# Designing a minibinder against a HicB-like antitoxin

An arginine stands out at this binding site, its positive charge set among the phenylalanine, methionine and isoleucine side chains of a target helix. The target is a HicB-like antitoxin domain-containing protein from Candidatus Zambryskibacteria, and the binder is a helical miniprotein of 91 residues. Every structure and binding outcome described here comes from computational prediction, not from measurement.

Target sequence: MAYFGILEFMKARMKINVPVSYFKEDKSFVAYTPALDLSSAGKTLKEAEKNIAEAVSIFMEEILIHGTVDEVLSSLGWKKISKTSQWMPPIFVSHGMLPVTV

Starting binder sequence: NPLSEEEIREILDQVVDWAAEGDFAALDRLGRELAADPVAKAQIGAGFSTAEQREAFNRFLVGEARALGASPEEIREMLRWLDPFYGLLSN

This is the structural model for those sequences.
Amino acid sequence: MAYFGILEFMKARMKINVPVSYFKEDKSFVAYTPALDLSSAGKTLKEAEKNIAEAVSIFMEEILIHGTVDEVLSSLGWKKISKTSQWMPPIFVSHGMLPVTV
Amino acid sequence: NPLSEEEIREILDQVVDWAAEGDFAALDRLGRELAADPVAKAQIGAGFSTAEQREAFNRFLVGEARALGASPEEIREMLRWLDPFYGLLSN
Repeated sequence: MAYFGILEFMKARMKINVPVSYFKEDKSFVAYTPALDLSSAGKTLKEAEKNIAEAVSIFMEEILIHGTVDEVLSSLGWKKISKTSQWMPPIFVSHGMLPVTV
Repeated sequence: NPLSEEEIREILDQVVDWAAEGDFAALDRLGRELAADPVAKAQIGAGFSTAEQREAFNRFLVGEARALGASPEEIREMLRWLDPFYGLLSN
């Protein structure tokens, strides 16, 4: 028998996609998304991918439960796509190396 | 006879779309269809059994209606319609 939750429905309808960067730190991998300022880690790259996906899912659950989606995502620079349930994270333009004189 | 998970999602997608658009005639028709199908009604109602679930859904719908350009008055009208909808699901 299929169980259906309203929270899972709302998450699926939002169709969240976030940019994720992966770093190797000694014997572990760190996953980071600047769109939500969230990080997770794992002993393997696959584990780090799984853990950041879970962290994003939990983050979305919390703002849905508290009814703060619009406030929180707007404050992080997200834009809601007009006439949809979808949100676009801040557009990632480029990576670069900036020389800094210290 | 029970609805599949995909069928439940499709019904809820229609509820969101019609509520955010202010199409209460379509929502009333759906309400009558659910009233005539106790199994489907119970399956849909399971997602709204707590006040927290209903409040979360109300807030989600407000965001949907705003994305369509709904006025504060139109949003208040939508929220007033939801009380009988939740009442139907709990009967």

The arginine is the target's Arg13, which shares a helical stretch with Ile6, Leu7, Phe9, Met10 and Met14. The site also takes in the target's Phe4 and Gly5 in the preceding loop, a helix end at Leu64 to His66, and a loop running from Lys80 to Ser85.

In the starting design, the binder's first helix lies against the target's Phe4 and Phe9, and its Asp13 and Asp17 form salt bridges with the target's Arg13. The binder's third helix reaches the target's Ile6, while its fourth spans the rest of the site. Each candidate is made from the running best, initially the starting design, and compared with it. Substitutions always refer to the binder.

Candidate 1. After Q53G, the binder is predicted to hold the target about as tightly as the running best does. Gln53, in the binder's fourth helix, rests on the target's Ile6, which glycine hardly reaches. Meanwhile the binder's Phe57 picks up contact with the target's Phe9 and Met10, which may offset the loss. The substitution is not kept.

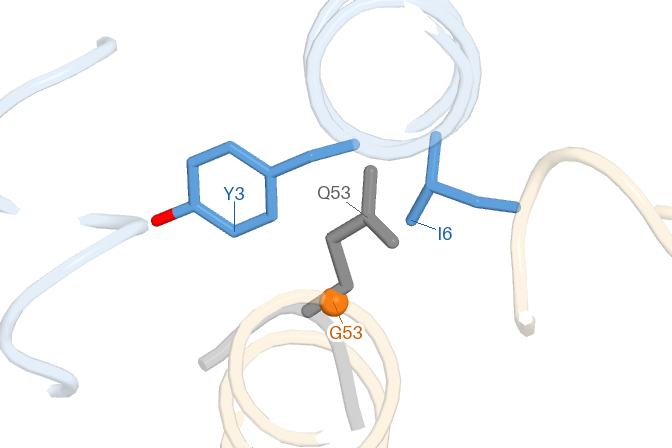
Q53G beside the target's Tyr3 and Ile6, with the old side chain in gray, the new residue in orange and target residues in blue. In every panel, a dashed line is a polar contact in that particular model; the text counts only contacts that most of the models share.

Candidate 2. For E64L, the prediction is a large setback. Glu64, in the binder's fourth helix, forms salt bridges with the target's Arg13 and Lys80 and a hydrogen bond with its Ser85. Leucine lies against the target's Thr84 and Ser85 but can make none of those polar bonds. The likely cost is that a positively charged corner of the target loses an acidic partner. The starting design remains the running best.

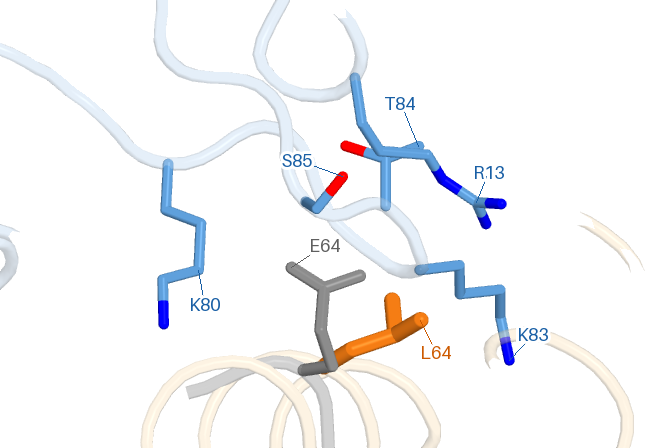
E64L with the target's Arg13, Lys80, Lys83, Thr84 and Ser85.

Candidate 3. The predicted effect of F48L, F60H and E64L together is much weaker binding. The variant has no reliable predicted pose, so only the old contacts can be read. The binder's Phe48, in the third helix, covers the target's Ile6, and its Phe60, in the fourth, sits among the target's Met10, Arg13, Met14 and Leu64. A smaller, more polar histidine seems ill suited to that largely hydrophobic hollow, but E64L is already damaging alone and the blame cannot be divided. All three are dropped.

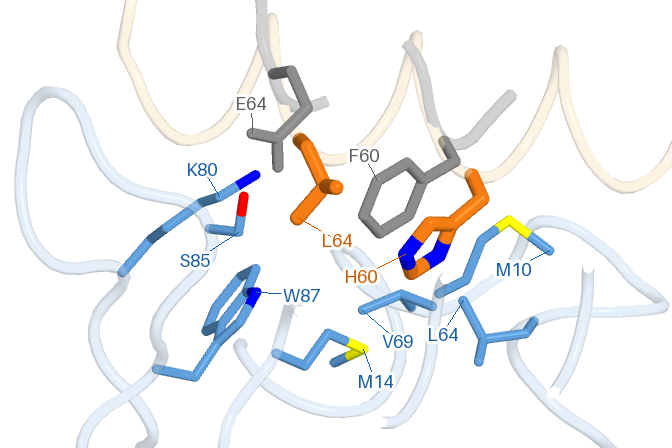
E64L and F60H, laid onto the earlier design's pose, near the target's Met10, Met14, Leu64, Lys80 and Ser85.

Candidate 4. When E5D, E64L and A67E are introduced into the running best, predicted binding improves. The binder's Leu64 again gives up the glutamate's salt bridges, and here rests on the target's Thr84. One turn along the helix, Glu67 lies against the target's Lys80 and Lys83 and hydrogen-bonds to the backbone of Lys83, where Ala67 offered only a methyl group and a backbone hydrogen bond. Position 5, in the binder's first helix, merely grazes the target's N-terminal residues before and after. A plausible reading is that Glu67 restores negative charge beside the lysines and so makes Leu64 acceptable, though this candidate does not separate the three changes. All are carried forward in the new running best.

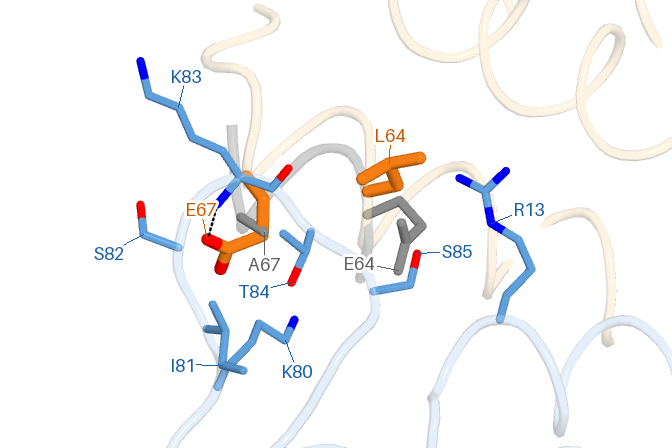
E64L and A67E beside the target's Arg13 and its loop from Lys80 to Ser85.

Candidate 5. According to the prediction, the variant with P2E, G47L and A65R binds far worse than the running best. In the binder's third helix, Gly47 only brushes the target's Ile6, whereas Leu47 settles against the target's Gly5. Binder positions 2, in the N-terminal loop, and 65, in the fourth helix, make no lasting contact with the target in either form. The contacts do not explain the decline, and the set is discarded.

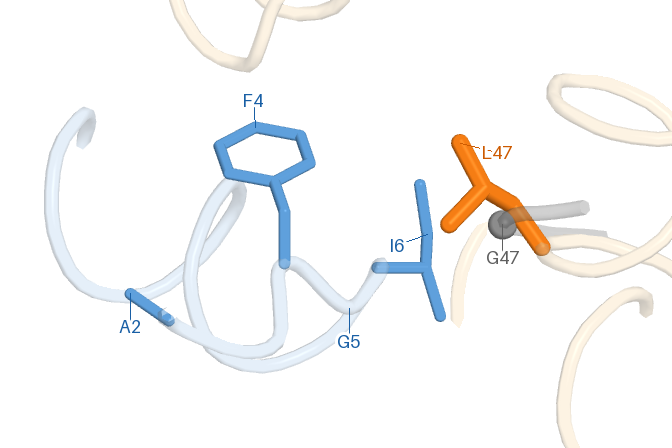
G47L with the target's Ala2, Phe4, Gly5 and Ile6.

Candidate 6. Modeled here are I8T, R59F and F60N, which appear to impair binding severely. No dependable pose emerges. In the running best, the binder's Ile8 only skims the target's Phe4, but its Arg59 hydrogen-bonds to the backbone of the target's Ile65, and its Phe60 fills the hollow by the target's Met10 and Met14. A phenylalanine side chain cannot donate that hydrogen bond, and asparagine offers little hydrophobic surface. Either loss could matter, and none of the substitutions is kept.

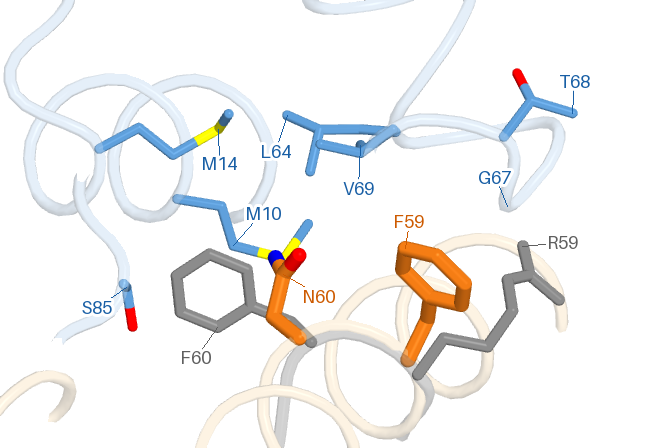
F60N and R59F, laid onto the earlier design's pose, near the target's Met10, Met14, Leu64, Gly67 and Ser85.

Candidate 7. After L68R, the binder is expected to hold the target far more loosely than the running best does. Leu68, in the binder's fourth helix, leans on the target's Lys83. Arginine loses that contact and brings a positive charge close to the target's Arg13. Repulsion in an already basic region is the probable cause, together with the lost packing. Leu68 stays.

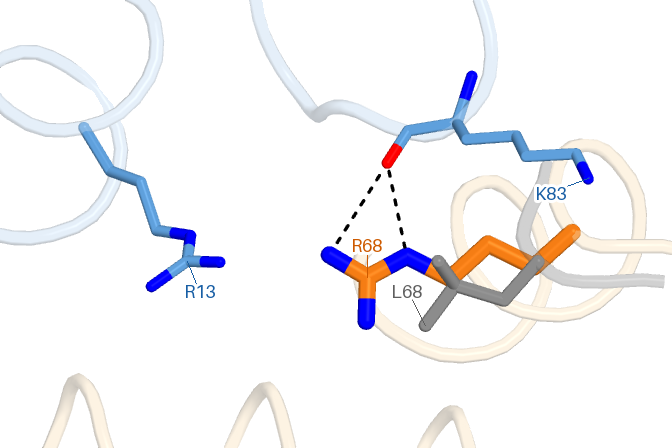
L68R with the target's Arg13 and Lys83.

Candidate 8. For G47L with L61V, the prediction is an improvement. The binder's Leu47 now covers the target's Phe4 and Gly5, adding hydrophobic surface where glycine had no side chain to offer. Position 61, in the fourth helix, makes no persistent target contact as leucine or valine. The binder's Arg59 also gains a hydrogen bond to the backbone of the target's Leu64, while its Arg9 and Ala56 lose some packing. Leu47 is the more visible contributor, but it also appears in candidate 5, so its value may depend on the accompanying changes. Both substitutions enter the running best.

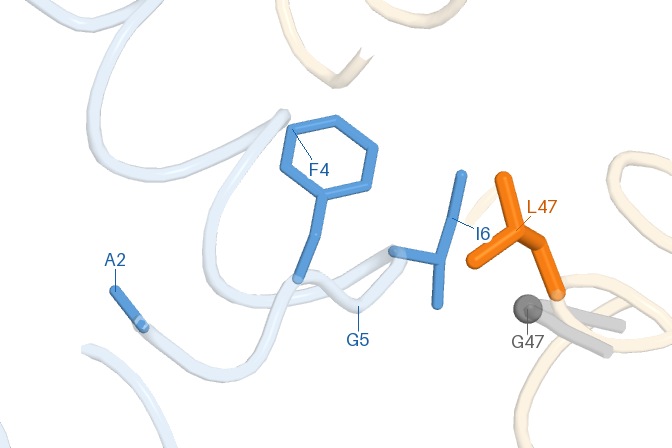
G47L with the target's Ala2, Phe4, Gly5 and Ile6.

Candidate 9. The expected effect of T50S is stronger binding. Position 50 lies in the loop between the binder's third and fourth helices, and neither threonine nor serine stays in touch with the target. The gains are elsewhere: the binder's Arg9 returns to the target's Phe9, Ala56 returns to the target's Ile65, and Gln53 reaches the target's Leu7. Serine may let the helices settle a little differently, but no direct contact accounts for the result. This candidate becomes the running best.

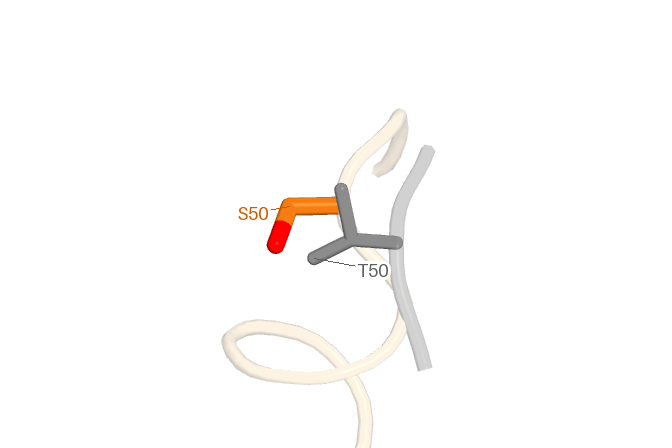
T50S, with no target residue close enough to be drawn.

Candidate 10. When E52Q and F57Y are introduced, predicted binding declines sharply. Both sit in the binder's fourth helix and keep their partners, position 52 against the target's Ile65 and position 57 against its Ile6, Phe9 and Met10. However, the pose shifts, and the binder's Arg9, Leu47 and Gln53 lose contact with the target's Phe9, Gly5 and Leu7, respectively. The tyrosine hydroxyl may be awkward in such hydrophobic surroundings, although the charge removed at position 52 could also matter. Neither change is retained.

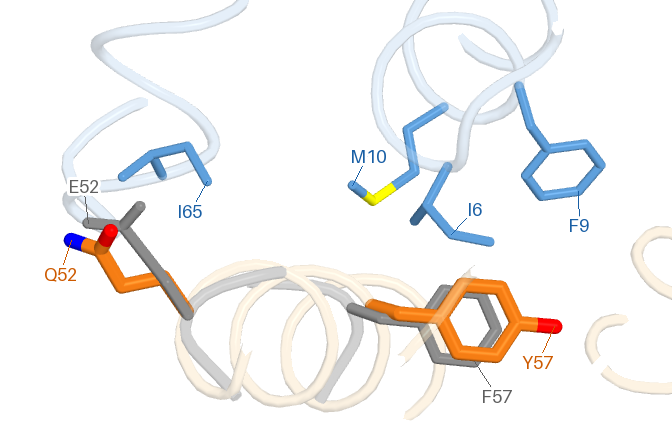
F57Y and E52Q with the target's Ile6, Phe9, Met10 and Ile65.

Candidate 11. According to the prediction, the R9K variant binds much like the running best. Arg9, in the binder's first helix, lies across the target's Phe4 and Phe9, while lysine only brushes them. The positive charge is preserved, and the lost packing seems to count for little. Arg9 stays in place.

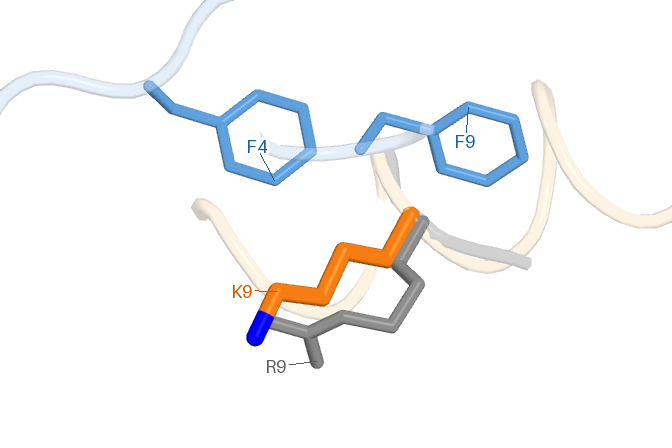
R9K with the target's Phe4 and Phe9.

Candidate 12. The substitutions modeled in this case are L64G and E67T, which appear to weaken binding greatly. The binder's Gly64 loses the leucine's contact with the target's Thr84. Glu67, which in the running best forms a salt bridge with the target's Lys80 and a hydrogen bond to the backbone of its Lys83, gives way to a threonine that makes neither. Thr67 still touches Lys80 and hydrogen-bonds to the target's Asp70. With no acid at either position, the lysines are probably poorly matched, and glycine may also loosen the helix. The pair is dropped.

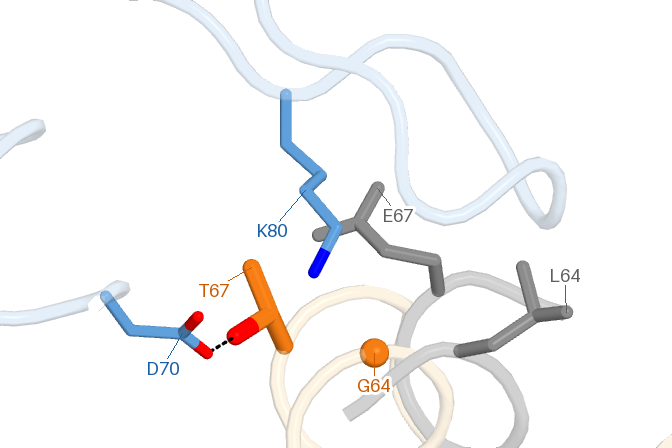
E67T and L64G near the target's Asp70 and Lys80, with the old binder laid onto the new pose.

Candidate 13. After D13I, Q53W and F60L, the binder is predicted to hold the target much more loosely than the running best does. Its placement becomes too uncertain to read new contacts. Isoleucine cannot replace the salt bridge from the binder's Asp13 to the target's Arg13, tryptophan adds bulk where Gln53 meets the target's Ile6 and Leu7, and leucine is smaller than Phe60. Any of these could contribute, and none is carried forward.

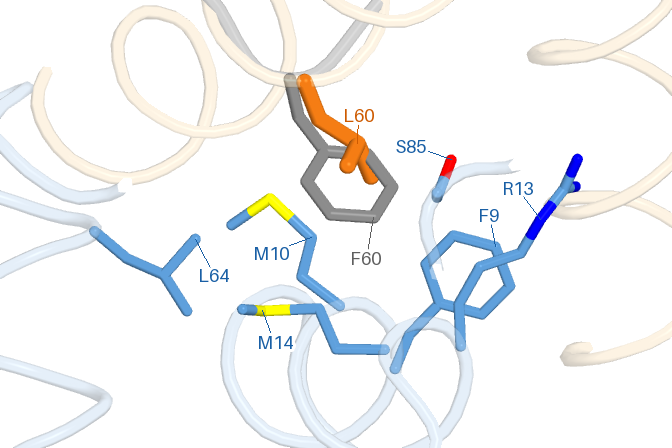
F60L, laid onto the earlier design's pose, among the target's Phe9, Met10, Arg13, Met14, Leu64 and Ser85.

Candidate 14. For D17E, A56I and L64R, the computed result is a large setback. The binder's Glu17 preserves the salt bridge with the target's Arg13, and position 56 trades contact with the target's Ile65 for its Ile6. The binder's Arg64 gives up the target's Thr84 and puts a positive charge near Arg13, while the binder's Leu12, Val16 and Glu52 lose packing. Repulsion like that in candidate 7 is the leading suspect, though it is not isolated here. The running best is unchanged.

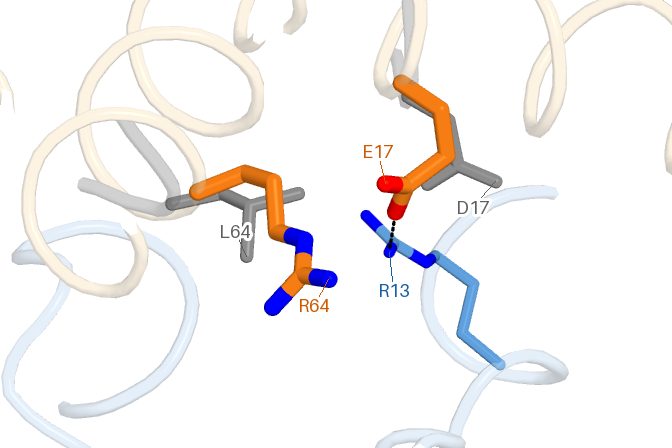
L64R and D17E around the target's Arg13, with the old binder laid onto the new pose.

Candidate 15. For E67A, a return to the starting residue, the predicted effect is weaker binding. The binder's Ala67 still touches the target's Lys83 but loses the salt bridge to Lys80 and the hydrogen bond to the Lys83 backbone. The binder's Arg59 also loses its bond to the backbone of the target's Leu64. This single change shows that Glu67 contributes in the model, probably by pairing with the basic loop, so the glutamate is retained.

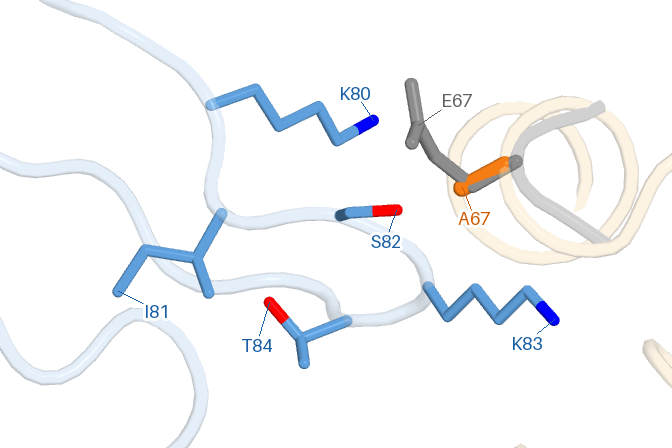
E67A with the target's loop from Lys80 to Thr84.

Candidate 16. When L64E is introduced, restoring the original glutamate, predicted binding declines. The binder's Glu64 regains the salt bridge with the target's Arg13 and the hydrogen bond with its Ser85, but not the bridge with its Lys80, and the contact with its Thr84 is lost. Set beside candidate 2, this suggests that the preference at binder position 64 depends on context. Glutamate is favored next to Ala67, but once Glu67 serves the lysine, a second acid may be worth less than leucine's packing. Leu64 stays.

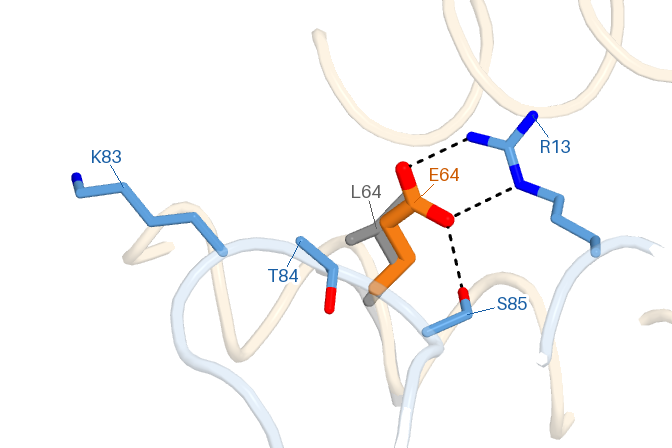
L64E with the target's Arg13, Lys83, Thr84 and Ser85.

Candidate 17. According to the prediction, the variant with F48R and R59E binds far worse than the running best. No trustworthy pose is found. F48R replaces the ring that covers the target's Ile6 with a charged side chain. R59E removes the hydrogen bonds to the backbone of the target's Leu64 and Ile65, whose carbonyl oxygens at a helix end should suit arginine better than an acid. The two effects cannot be separated, and both substitutions are dropped.

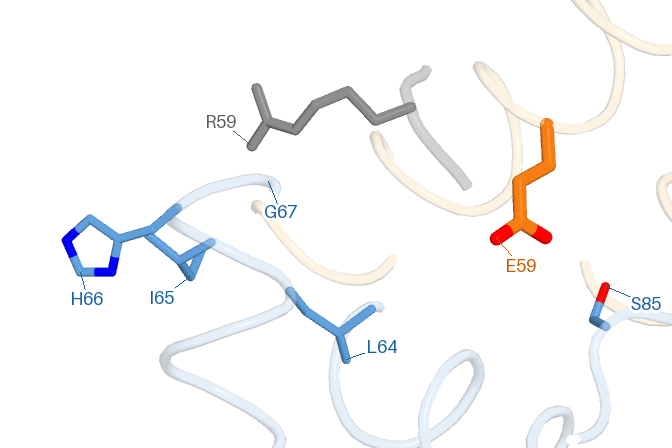
R59E, laid onto the earlier design's pose, near the target's Leu64, Ile65, His66, Gly67 and Ser85.

The best design overall is candidate 9, which carries E5D, G47L, T50S, L61V, E64L and A67E. It is predicted to bind far better than the starting design, with a confidently modeled interface.

Final binder sequence: NPLSDEEIREILDQVVDWAAEGDFAALDRLGRELAADPVAKAQIGALFSSAEQREAFNRFVVGLARELGASPEEIREMLRWLDPFYGLLSN

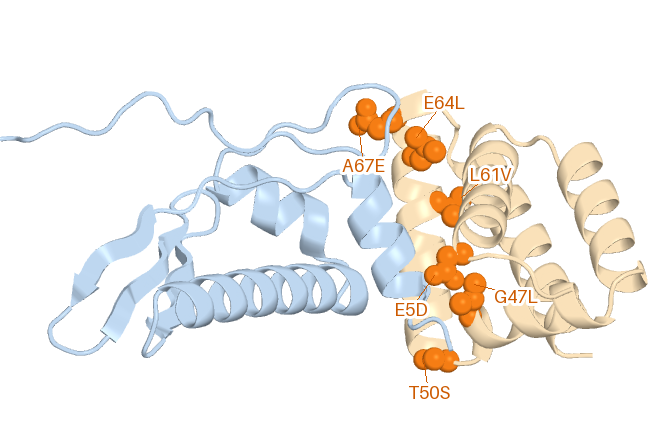
The final complex, with the target in pale blue, the binder in pale orange and the side chains that differ from the start as orange spheres.

The predictions favor a binder that covers the target's hydrophobic face, from Phe4 to Met14, with nonpolar side chains. The binder's Ile8, Leu12, Val16, Leu47, Phe48, Phe57 and Phe60 do this. Every candidate that replaces one of those phenylalanines fares much worse in the models, though always with other changes present. The binder's Gln53 and Arg9 seem more forgiving, and Ser50 is favored without touching the target.

Around the target's Arg13 and lysine loop, the predictions favor well-placed acids: binder Asp13 and Asp17 for the arginine, and Glu67 for Lys80. Leucine suits binder position 68, and also position 64 when Glu67 is present, while the binder's Arg59 supplies hydrogen bonds to the target's helix end. The things to avoid, on these predictions, are positive charge near the target's Arg13, leaving both binder positions 64 and 67 without an acid, and probably polar groups on the hydrophobic face.